Engineer: The target is a HypC/HybG/HupF family hydrogenase formation chaperone from a Chloroflexota bacterium: MCLVLPSRVVALGDNQVEVELADGQRAVVDATLKPDLSVGDYVLVDRGIVVDSIAADEAQVILSMYREIGELLEAEDARA

The starting antibody Fv, numbered sequentially along each chain, is: VH: EVQLQESGTELVKPGASVKISCKASGYTFTKYEMHWVKQRPEQGLEWIGYIKPRNGRTKYNEKFKVKATLTADQSSSTAYMQLNSLTSEDSAVYFCKRIYNIDNGNDYWGQGTTLTVSS VL: DIELTQSPSSLSASLGGKVTITCKASQDVQKLLGWYQHKPGKGPRLLIHYTSDLEPGIPSRFRGSGSGRDYSFSISNLEGGDIATYYCLQSDGLYTFGGGTKLEIK

Folding the sequences together gives this model.
């Protein structure tokens, strides 16, 4: 099952926002469905569209789990 | 063209309250936070807080949480800041500003409202 | 609340020179830091958002960088029109201005 990673809003526009993805890349995405975003909000993006927002603490849990999984996978590679 | 027109210069006595207005035009008022900033020559710029006009939600710098009350009227596209229990420390220029917009670049600032508190 | 320590508070430089201003946050602000120019008699002007993104119409001699708690802003090839006070602003959760840097050009 794919883990949906939160993105962080870094700038606002009329019907779009710029986000930083979990991998550090930036994208401009459609925000028409979420008109009340603020800079610093965490959002879920599907095919270039903001589909939901989530609380910062929830986002940090998800991102922490993603980092922990990545560290475990790197530790496995190092043991090989 | 985005414009933010603030109320005029105010001269008030200590202990009074004042309500500064900021009328927005040239954009959809409910889509953007309206921010308020205090400017004094020796203290520089201080962020006061913002309001989301769509739903009335606010955030404040803790320093101003008791001093300032932010409101907005969607029907007139006007944001307001009320300052209470005025002292000489409240004498300043107060700006409203609309947050940055990636489509147009720069954020937008009102012309400033000069508040003088004197006995 | 997040505090920003901006350094230096004032500086003087020559035309054509370069200056660097720093801004240190009391906690990680995740690159949500911008730089403003404020000239007397005018409203402040946003130069850079999100650490390093130049606003439209701002020349590339203005540059920003940094991460975590430590951020820098530089102006190269200084012109007389750069005389102003410069501020950093963080926007992680709440908003905080730095103390400002007054720039003089000789």
């Amino acid at each position: 099952m794919c883990l949906v990673l939160p993105s962080r809003v870094v700038a606002l526009g009329d019907n779009q926002v710029e986000v930083e993805l979990a991998d550090g890349q930036r994208a401009v995405v459609d925000a028409t469905l979420k008109p009340d975003l603020s800079v610093g909000d965490y959002v879920l993006v599907d095919r270039g569209i903001v589909v939901d927002s989530i609380a910062a603490d929830e986002a940090q849990v998800i991102l922490s789990m993603y980092r922990e999984i990545g560290e475990l996978l790197e530790a496995e590679d190092a043991r090989a | 063209e985005v414009q933010l027109q603030e109320s005029g210069t105010e001269l008030v006595k200590p202990g009074a309250s004042v309500k500064i207005s900021c009328k927005a035009s040239g954009y959809t008022f409910t889509k953007y936070e309206m921010h308020w900033v205090k400017q004094r020559p020796e203290q520089g710029l201080e962020w006061i807080g913002y309001i989301k006009p769509r739903n009335g939600r606010t955030k404040y710098n803790e320093k101003f949480k008791v001093k300032a009350t932010l409101t907005a009227d969607q029907s007139s596209s006007t944001a307001y800041m009320q300052l209470n229990s005025l002292t000489s420390e409240d004498s300043a220029v107060y700006f409203c500003k609309r947050i940055y917009n990636i489509d147009n670049g720069n954020d937008y600032w009102g012309q400033g409202t000069t508040l003088t508190v004197s006995s | 609340d997040i505090e920003l320590t901006q350094s230096p508070s004032s500086l003087s430089a020559s035309l054509g020179g370069k200056v660097t201003i720093t801004c240190k946050a009391s906690q990680d602000v995740q690159k949500l830091l911008g730089w403003y120019q404020h000239k007397p008699g005018k409203g402040p002007r946003l130069l850079i958002h999100y650490t390093s993104d130049l606003e439209p119409g701002i020349p590339s001699r203005f540059r920003g960088s940094g991460s975590g708690r430590d951020y820098s802003f530089s102006i190269s090839n200084l012109e007389g029109g750069d005389i102003a006070t410069y501020y950093c602003l963080q926007s992680d959760g709440l908003y905080t201005f730095g103390g400002g840097t007054k720039l003089e050009i000789k």

Analyst: All structures and binding outcomes here are computed estimates, and none has been measured.

Engineer: Heavy K52 hydrogen-bonds to target D36 and S38. Light Y50 lies against V10 and R26 and bonds to E20, while light D53 pairs with R26. What does heavy K52A with light Y50R/D53L do to the strength of the complex?

Analyst: It is predicted to weaken it greatly. The mutant has no reliable binding pose, so its contacts are unknown. Stripping polar partners while putting a positive charge near target R26 may be too much at once.

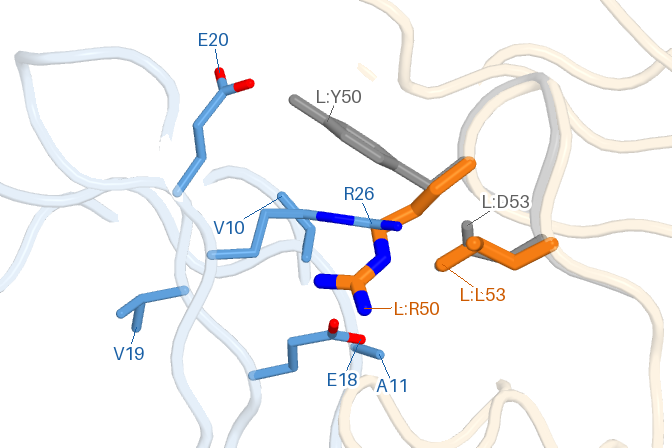
Light Y50R/D53L, overlaid on the earlier pose near target V10, E20 and R26, with old side chains gray, new ones orange and target residues blue. The close-ups each come from a single predicted structure, whose polar contacts are dashed; a bond that most other predictions lack is treated as absent in the text.

Engineer: Heavy N101 bonds to target D14. Heavy I102 nestles among A11, L12, G13, Q16, V17 and V28, backbone to backbone with L12. Does heavy N101Y/I102Y bind less or more avidly than the running best?

Analyst: About equally, by prediction, so neither swap is kept. Heavy Y101 rests along target L12 to D14, while Y102 keeps the backbone bond and adds a bond to Q16 but loses V17. Gains and losses may cancel.

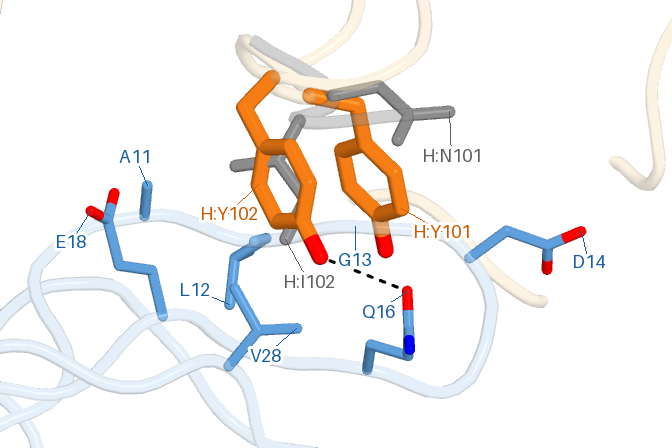
Heavy N101Y/I102Y beside target A11 to D14, Q16 and V28.

Engineer: Would ordering heavy N101S with light L94P give me a better binder? The asparagine bonds to target D14, and the leucine has no stable contact.

Analyst: Yes, a better predicted binder, and it becomes the running best. Heavy S101 only grazes target L12 and G13, and the proline makes no lasting contact. Heavy K52 and R57 gain salt bridges to D36 as heavy R54 loses its own. The loops may settle more favorably, but neither swap can be credited alone.

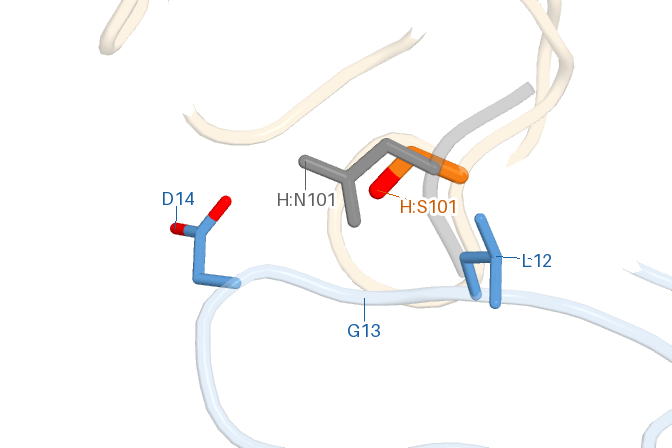
Heavy N101S beside target L12, G13 and D14.

Engineer: Heavy N55 bonds to target D36, heavy D103 to the D14 backbone, and light L32 covers R8, V10 and V39. What do heavy N55Y/D103S and light L32V do to the complex?

Analyst: They weaken it in the prediction. Heavy S103 keeps the backbone bond, but Y55 merely brushes D36, and light V32 reaches only V10. Losing a hydrogen bond and nonpolar coverage probably outweighs removing an acid from beside D14.

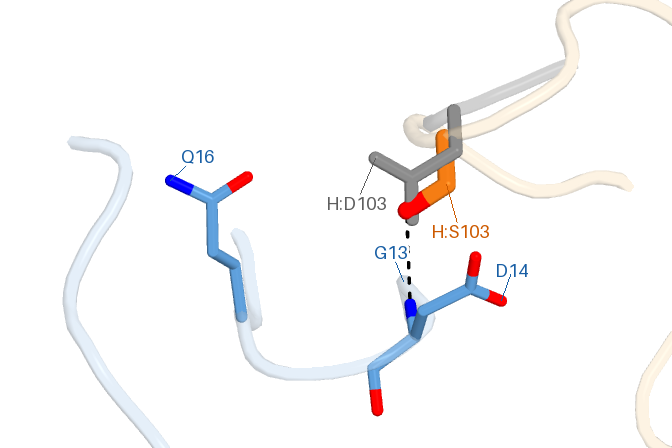
Heavy D103S beside target G13, D14 and Q16.

Engineer: Heavy Y32 lies along target L12 to D14 and bonds to D14, heavy I102 fills its patch around L12, and light Y50 bonds to E20. Is heavy Y32F/I102L with light Y50F less or more avid?

Analyst: Less avid, as modelled. Both phenylalanines stay in contact but lack the hydroxyl for those bonds. Heavy L102 gains target E18 and loses Q16 and V28. Lost polar contacts or the differently branched side chain could be responsible.

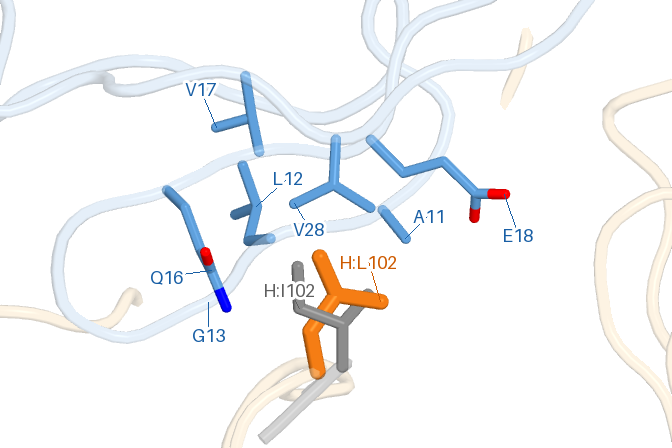
Heavy I102L among target A11 to G13, Q16 to E18 and V28.

Engineer: Would heavy Y32V with light Y95R improve on what I have? The heavy tyrosine covers target L12 to D14, and the light one skims V39.

Analyst: No, expect a worse binder. Heavy V32 loses steady contact, while light R95 skims V39 as before. Valine is probably too short to reach the target from there.

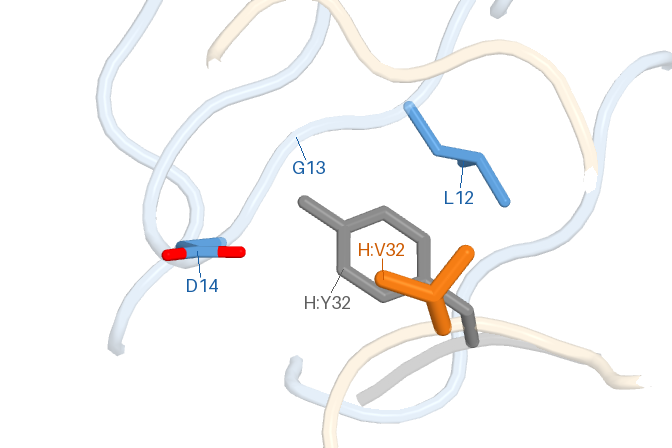
Heavy Y32V beside target L12, G13 and D14.

Engineer: Heavy K52 binds target D36 and S38, heavy S101 grazes L12 and G13, and heavy D103 holds the D14 backbone. How does heavy K52H/S101Y/D103R affect the complex?

Analyst: Predicted binding falls sharply. The histidine touches D36 without lysine's bonds, the tyrosine hardly meets L12, and the arginine leaves D14 for faint contact with Q16 and V28. Losing polar anchors at separate sites is a likely cause. An opposite charge near D14 does not guarantee a salt bridge.

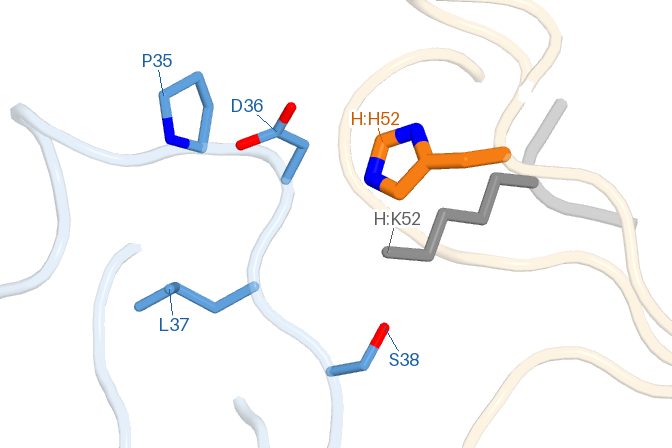
Heavy K52H beside target P35 to S38.

Engineer: Heavy E33 bonds to target S38, and heavy I99 leans against L12. Does heavy E33Y/I99L bind less or more avidly?

Analyst: Far less avidly, the prediction says, with no trustworthy pose to inspect. A bulky ring could crowd S38, or leucine could fit poorly beside L12, but the effects cannot be separated.

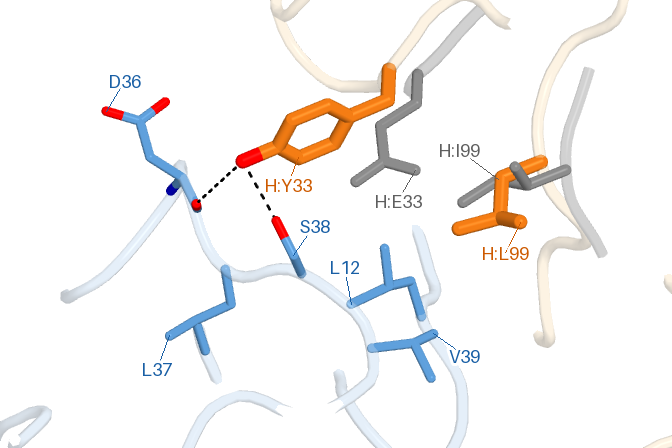
Heavy E33Y/I99L near target L12 and D36 to V39.

Engineer: Heavy K31 bonds to target D14 and N15, heavy Y32 to D14, and light Y50 to E20. Would heavy K31T/Y32R with light Y50H be a better order?

Analyst: No, it is computed to bind worse. Heavy R32 forms a salt bridge with D14, and light H50 bonds to E20 and R26. However, heavy T31 abandons D14 and N15, position 32 leaves L12, and light K31 loses its salt bridge to E20. The new bonds apparently fail to compensate.

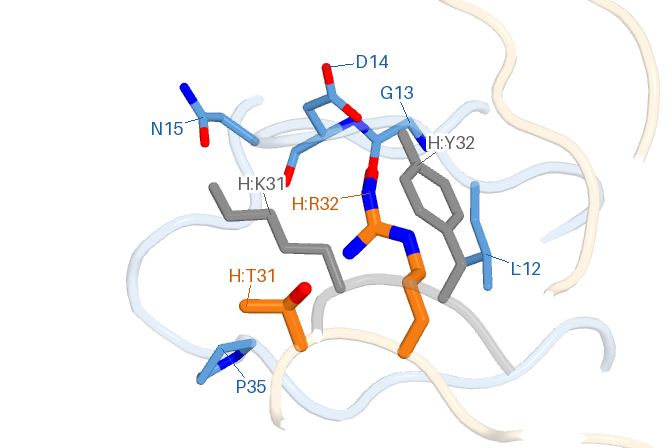
Heavy K31T/Y32R near target L12 to N15 and P35.

Engineer: What does heavy Y32L with light E55V do? The tyrosine spans target L12 to D14 and bonds to D14, while the glutamate has no regular partner.

Analyst: It strengthens the predicted complex and becomes the running best. Heavy L32 retains L12 and G13 without the D14 bonds, and heavy R54 regains its salt bridge to D36. Leucine keeps the L12 contact that phenylalanine, valine and arginine lost, which may matter. Light V55 stays off the target, but could contribute indirectly.

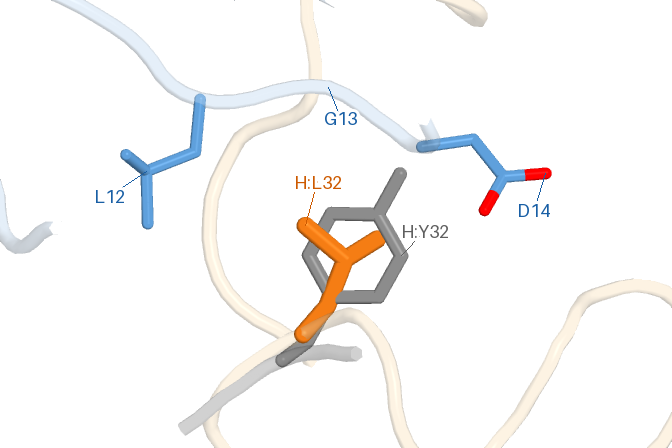
Heavy Y32L beside target L12, G13 and D14.

Engineer: Heavy K52 now bonds to target S38 and the L37 backbone, and heavy I102 still occupies the patch from A11 to V28. Is heavy K52L/I102Y less or more avid?

Analyst: Less avid, by prediction. Heavy L52 touches D36 without bonding, Y102 gives up Q16 and V28, and heavy L32 slips off L12 and G13. Tyrosine at 102 was tolerated earlier, so suspicion leans toward losing the lysine, though the background differs.

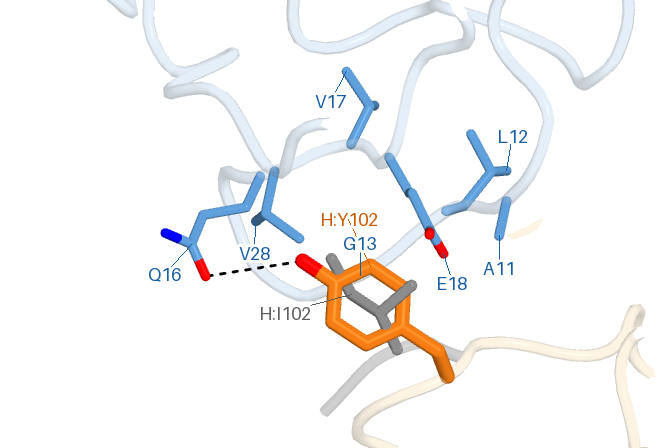
Heavy I102Y among target A11 to G13, Q16 to E18 and V28.

Engineer: Heavy D103 bonds to the target D14 backbone, light Q30 to R8 and Y42, and light Y95 skims V39. Would heavy D103E with light Q30F/Y95R give me a better binder?

Analyst: Yes, in the prediction, and this is the new running best. Heavy E103 keeps the backbone bond and adds one to Q16, plausibly through its extra length. Light F30 lies against R8, which gains a salt bridge with light D92. Light R95 remains marginal, so the other sites seem likelier contributors, though none is isolated.

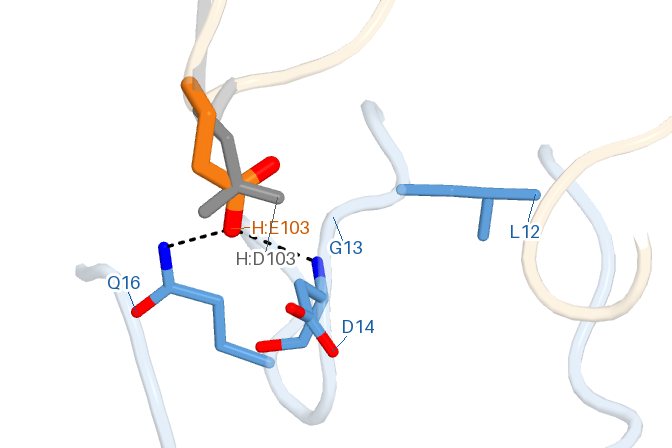
Heavy D103E beside target L12 to D14 and Q16.

Engineer: Heavy K52 holds target L37 and S38, and heavy I102 now reaches E18 too. What does heavy K52F/I102S do to the complex?

Analyst: It weakens the modelled binding. The phenylalanine rests against P35 and D36 without lysine's bonds. The serine still bonds to the L12 backbone but leaves the surrounding patch uncovered, suggesting that backbone pairing needs nonpolar bulk around it.

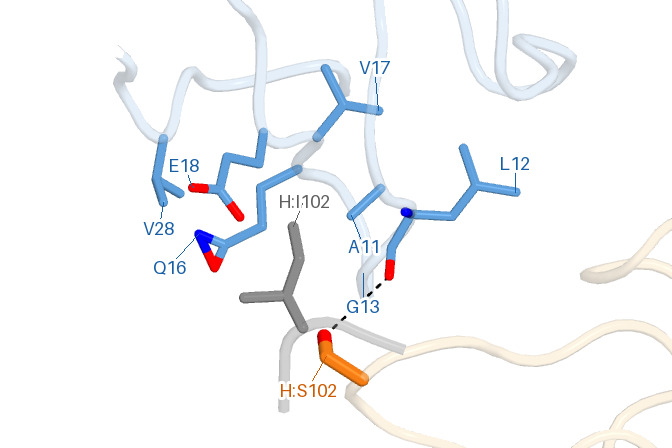
Heavy I102S among target A11 to G13, Q16 to E18 and V28.

Engineer: With those same heavy residues, plus light L32 against target V10 and V39, how avidly does heavy K52F/I102V with light L32Y bind?

Analyst: About as avidly as the running best, by prediction, so nothing changes. Heavy F52 touches D36, and V102 preserves isoleucine's contacts. Light Y32 meets R8, V39 and G40 and bonds to the V9 backbone. Valine probably fills what serine left empty, though the tyrosine may also offset the missing lysine.

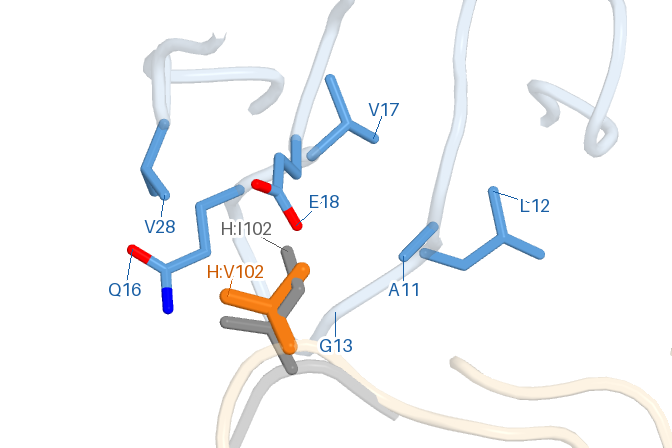
Heavy I102V among target A11 to G13, Q16 to E18 and V28.

Engineer: Heavy S101 only brushes target L12, and heavy N106 makes no consistent contact. Would heavy S101N/N106F be an improvement?

Analyst: No, a worse binder is predicted. Heavy N101 recovers its bond to D14, but heavy K31 loses its salt bridge there and E103 sits close to that like charge. Heavy F106 stays off the target. This fits the earlier gain with serine, though each comparison includes another swap.

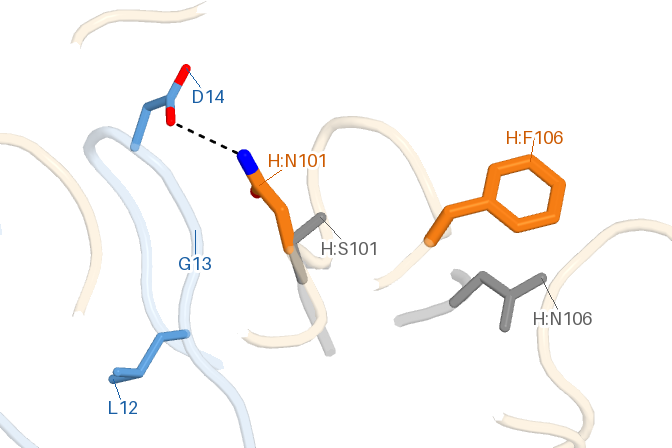
Heavy S101N/N106F, with target L12, G13 and D14 drawn.

Engineer: Heavy R54 touches target P35 and pairs with D36, heavy N55 bonds to D36, and light F30 lies against R8. What do heavy R54S/N55R and light F30Y do?

Analyst: Nothing notable to predicted strength, so they are not kept. Heavy S54 scarcely reaches D36, but R55 takes over the salt bridge. Light Y30 keeps R8 and adds a bond to Q60. Target D36 seems to accept a positive partner from either position.

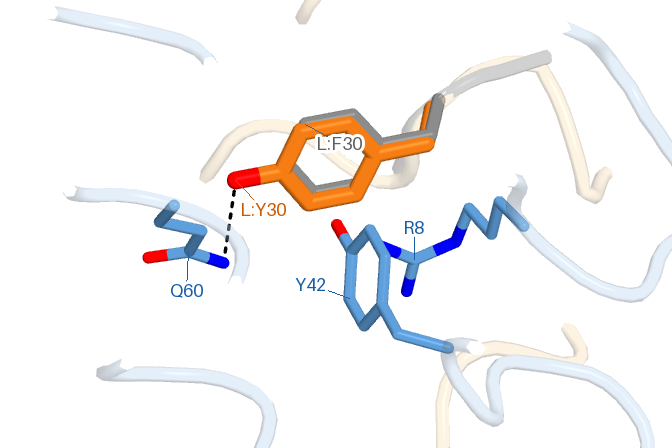
Light F30Y beside target R8, Y42 and Q60.

Engineer: Heavy R54 pairs with target D36, light L32 covers V10 and V39, and light R95 grazes V39. Is heavy R54G with light L32W/R95F less or more avid?

Analyst: Much less avid, as computed. The glycine and phenylalanine make no steady contact, and the tryptophan trades V39 for E20. The heavy K52 bond to S38 and E103 bond to Q16 also vanish. An unreplaced salt bridge and an oversized ring may together shift the interface.

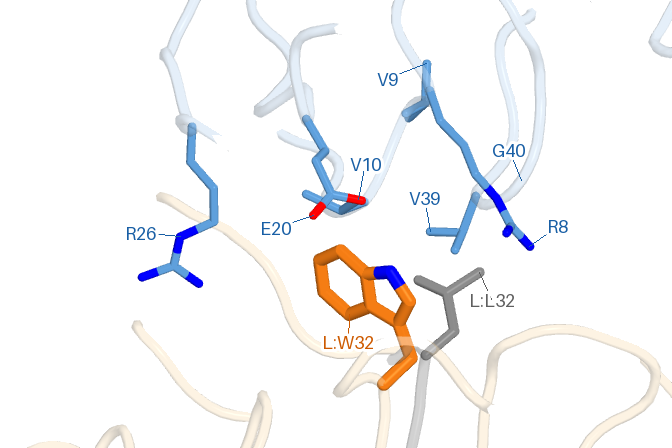
Light L32W near target R8 to V10, E20, R26, V39 and G40.

Engineer: Heavy R57 barely reaches target D36, light D53 pairs with R26, and light S91 skims V39. Would heavy R57K with light D53Q/S91E give me a better binder?

Analyst: No, an equivalent one by prediction, so the running best stands. Light Q53 replaces the salt bridge with a hydrogen bond to R26, and the other positions stay peripheral. A neutral polar partner appears sufficient there.

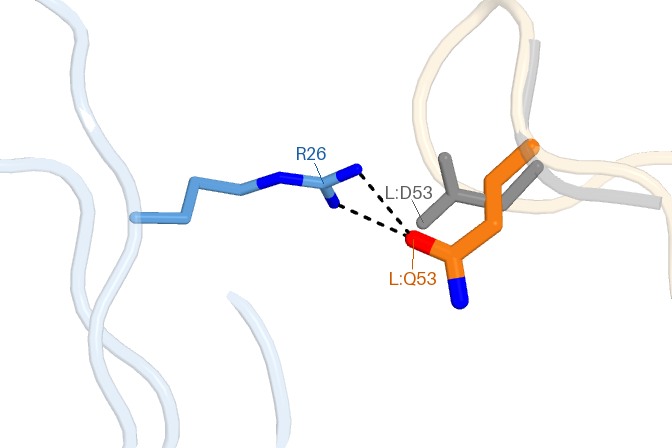
Light D53Q beside target R26.

Engineer: Which design is best overall, and what does this target want?

Analyst: The best carries heavy Y32L/N101S/D103E and light Q30F/E55V/L94P/Y95R, with a confident modelled interface and far better predicted binding than the start: VH: EVQLQESGTELVKPGASVKISCKASGYTFTKLEMHWVKQRPEQGLEWIGYIKPRNGRTKYNEKFKVKATLTADQSSSTAYMQLNSLTSEDSAVYFCKRIYSIENGNDYWGQGTTLTVSS VL: DIELTQSPSSLSASLGGKVTITCKASQDVFKLLGWYQHKPGKGPRLLIHYTSDLVPGIPSRFRGSGSGRDYSFSISNLEGGDIATYYCLQSDGPRTFGGGTKLEIK

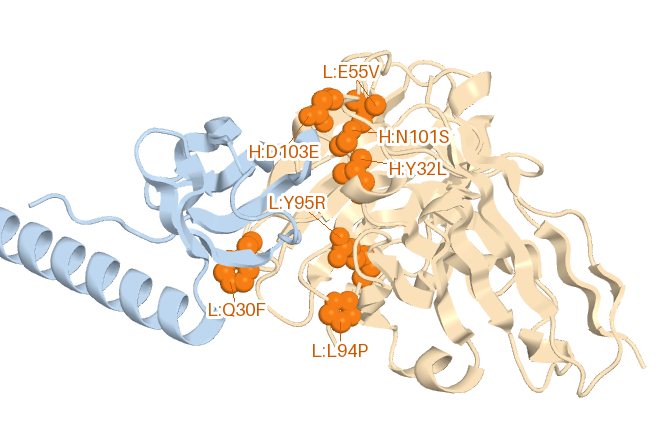
The final complex, with target pale blue, binder pale orange and side chains changed from the start as orange spheres.

Analyst: The predictions favor isoleucine, or perhaps valine, at heavy 102, covering the patch around target L12 while pairing with its backbone. Around that, they favor leucine at heavy 32, lysine at heavy 31 for D14 and N15, serine at heavy 101, and glutamate at heavy 103 for Q16 and the D14 backbone.

The target's D36 to S38 loop suits lysine at heavy 52 and an arginine at heavy 54 or 55. On the light chain, the predictions favor an aromatic at 30 and aspartate at 92 for R8, leucine or possibly tyrosine at 32 for V39, tyrosine at 50 for V10 and E20, and a polar partner at 53 for R26.

Because the swaps came in groups, these preferences are inferences. The predictions argue against shortening heavy 32 to valine or heavy 102 to serine, putting arginine at heavy 103 or tryptophan at light 32, changing heavy E33 and I99 together, and removing partners of the D36 loop without compensation.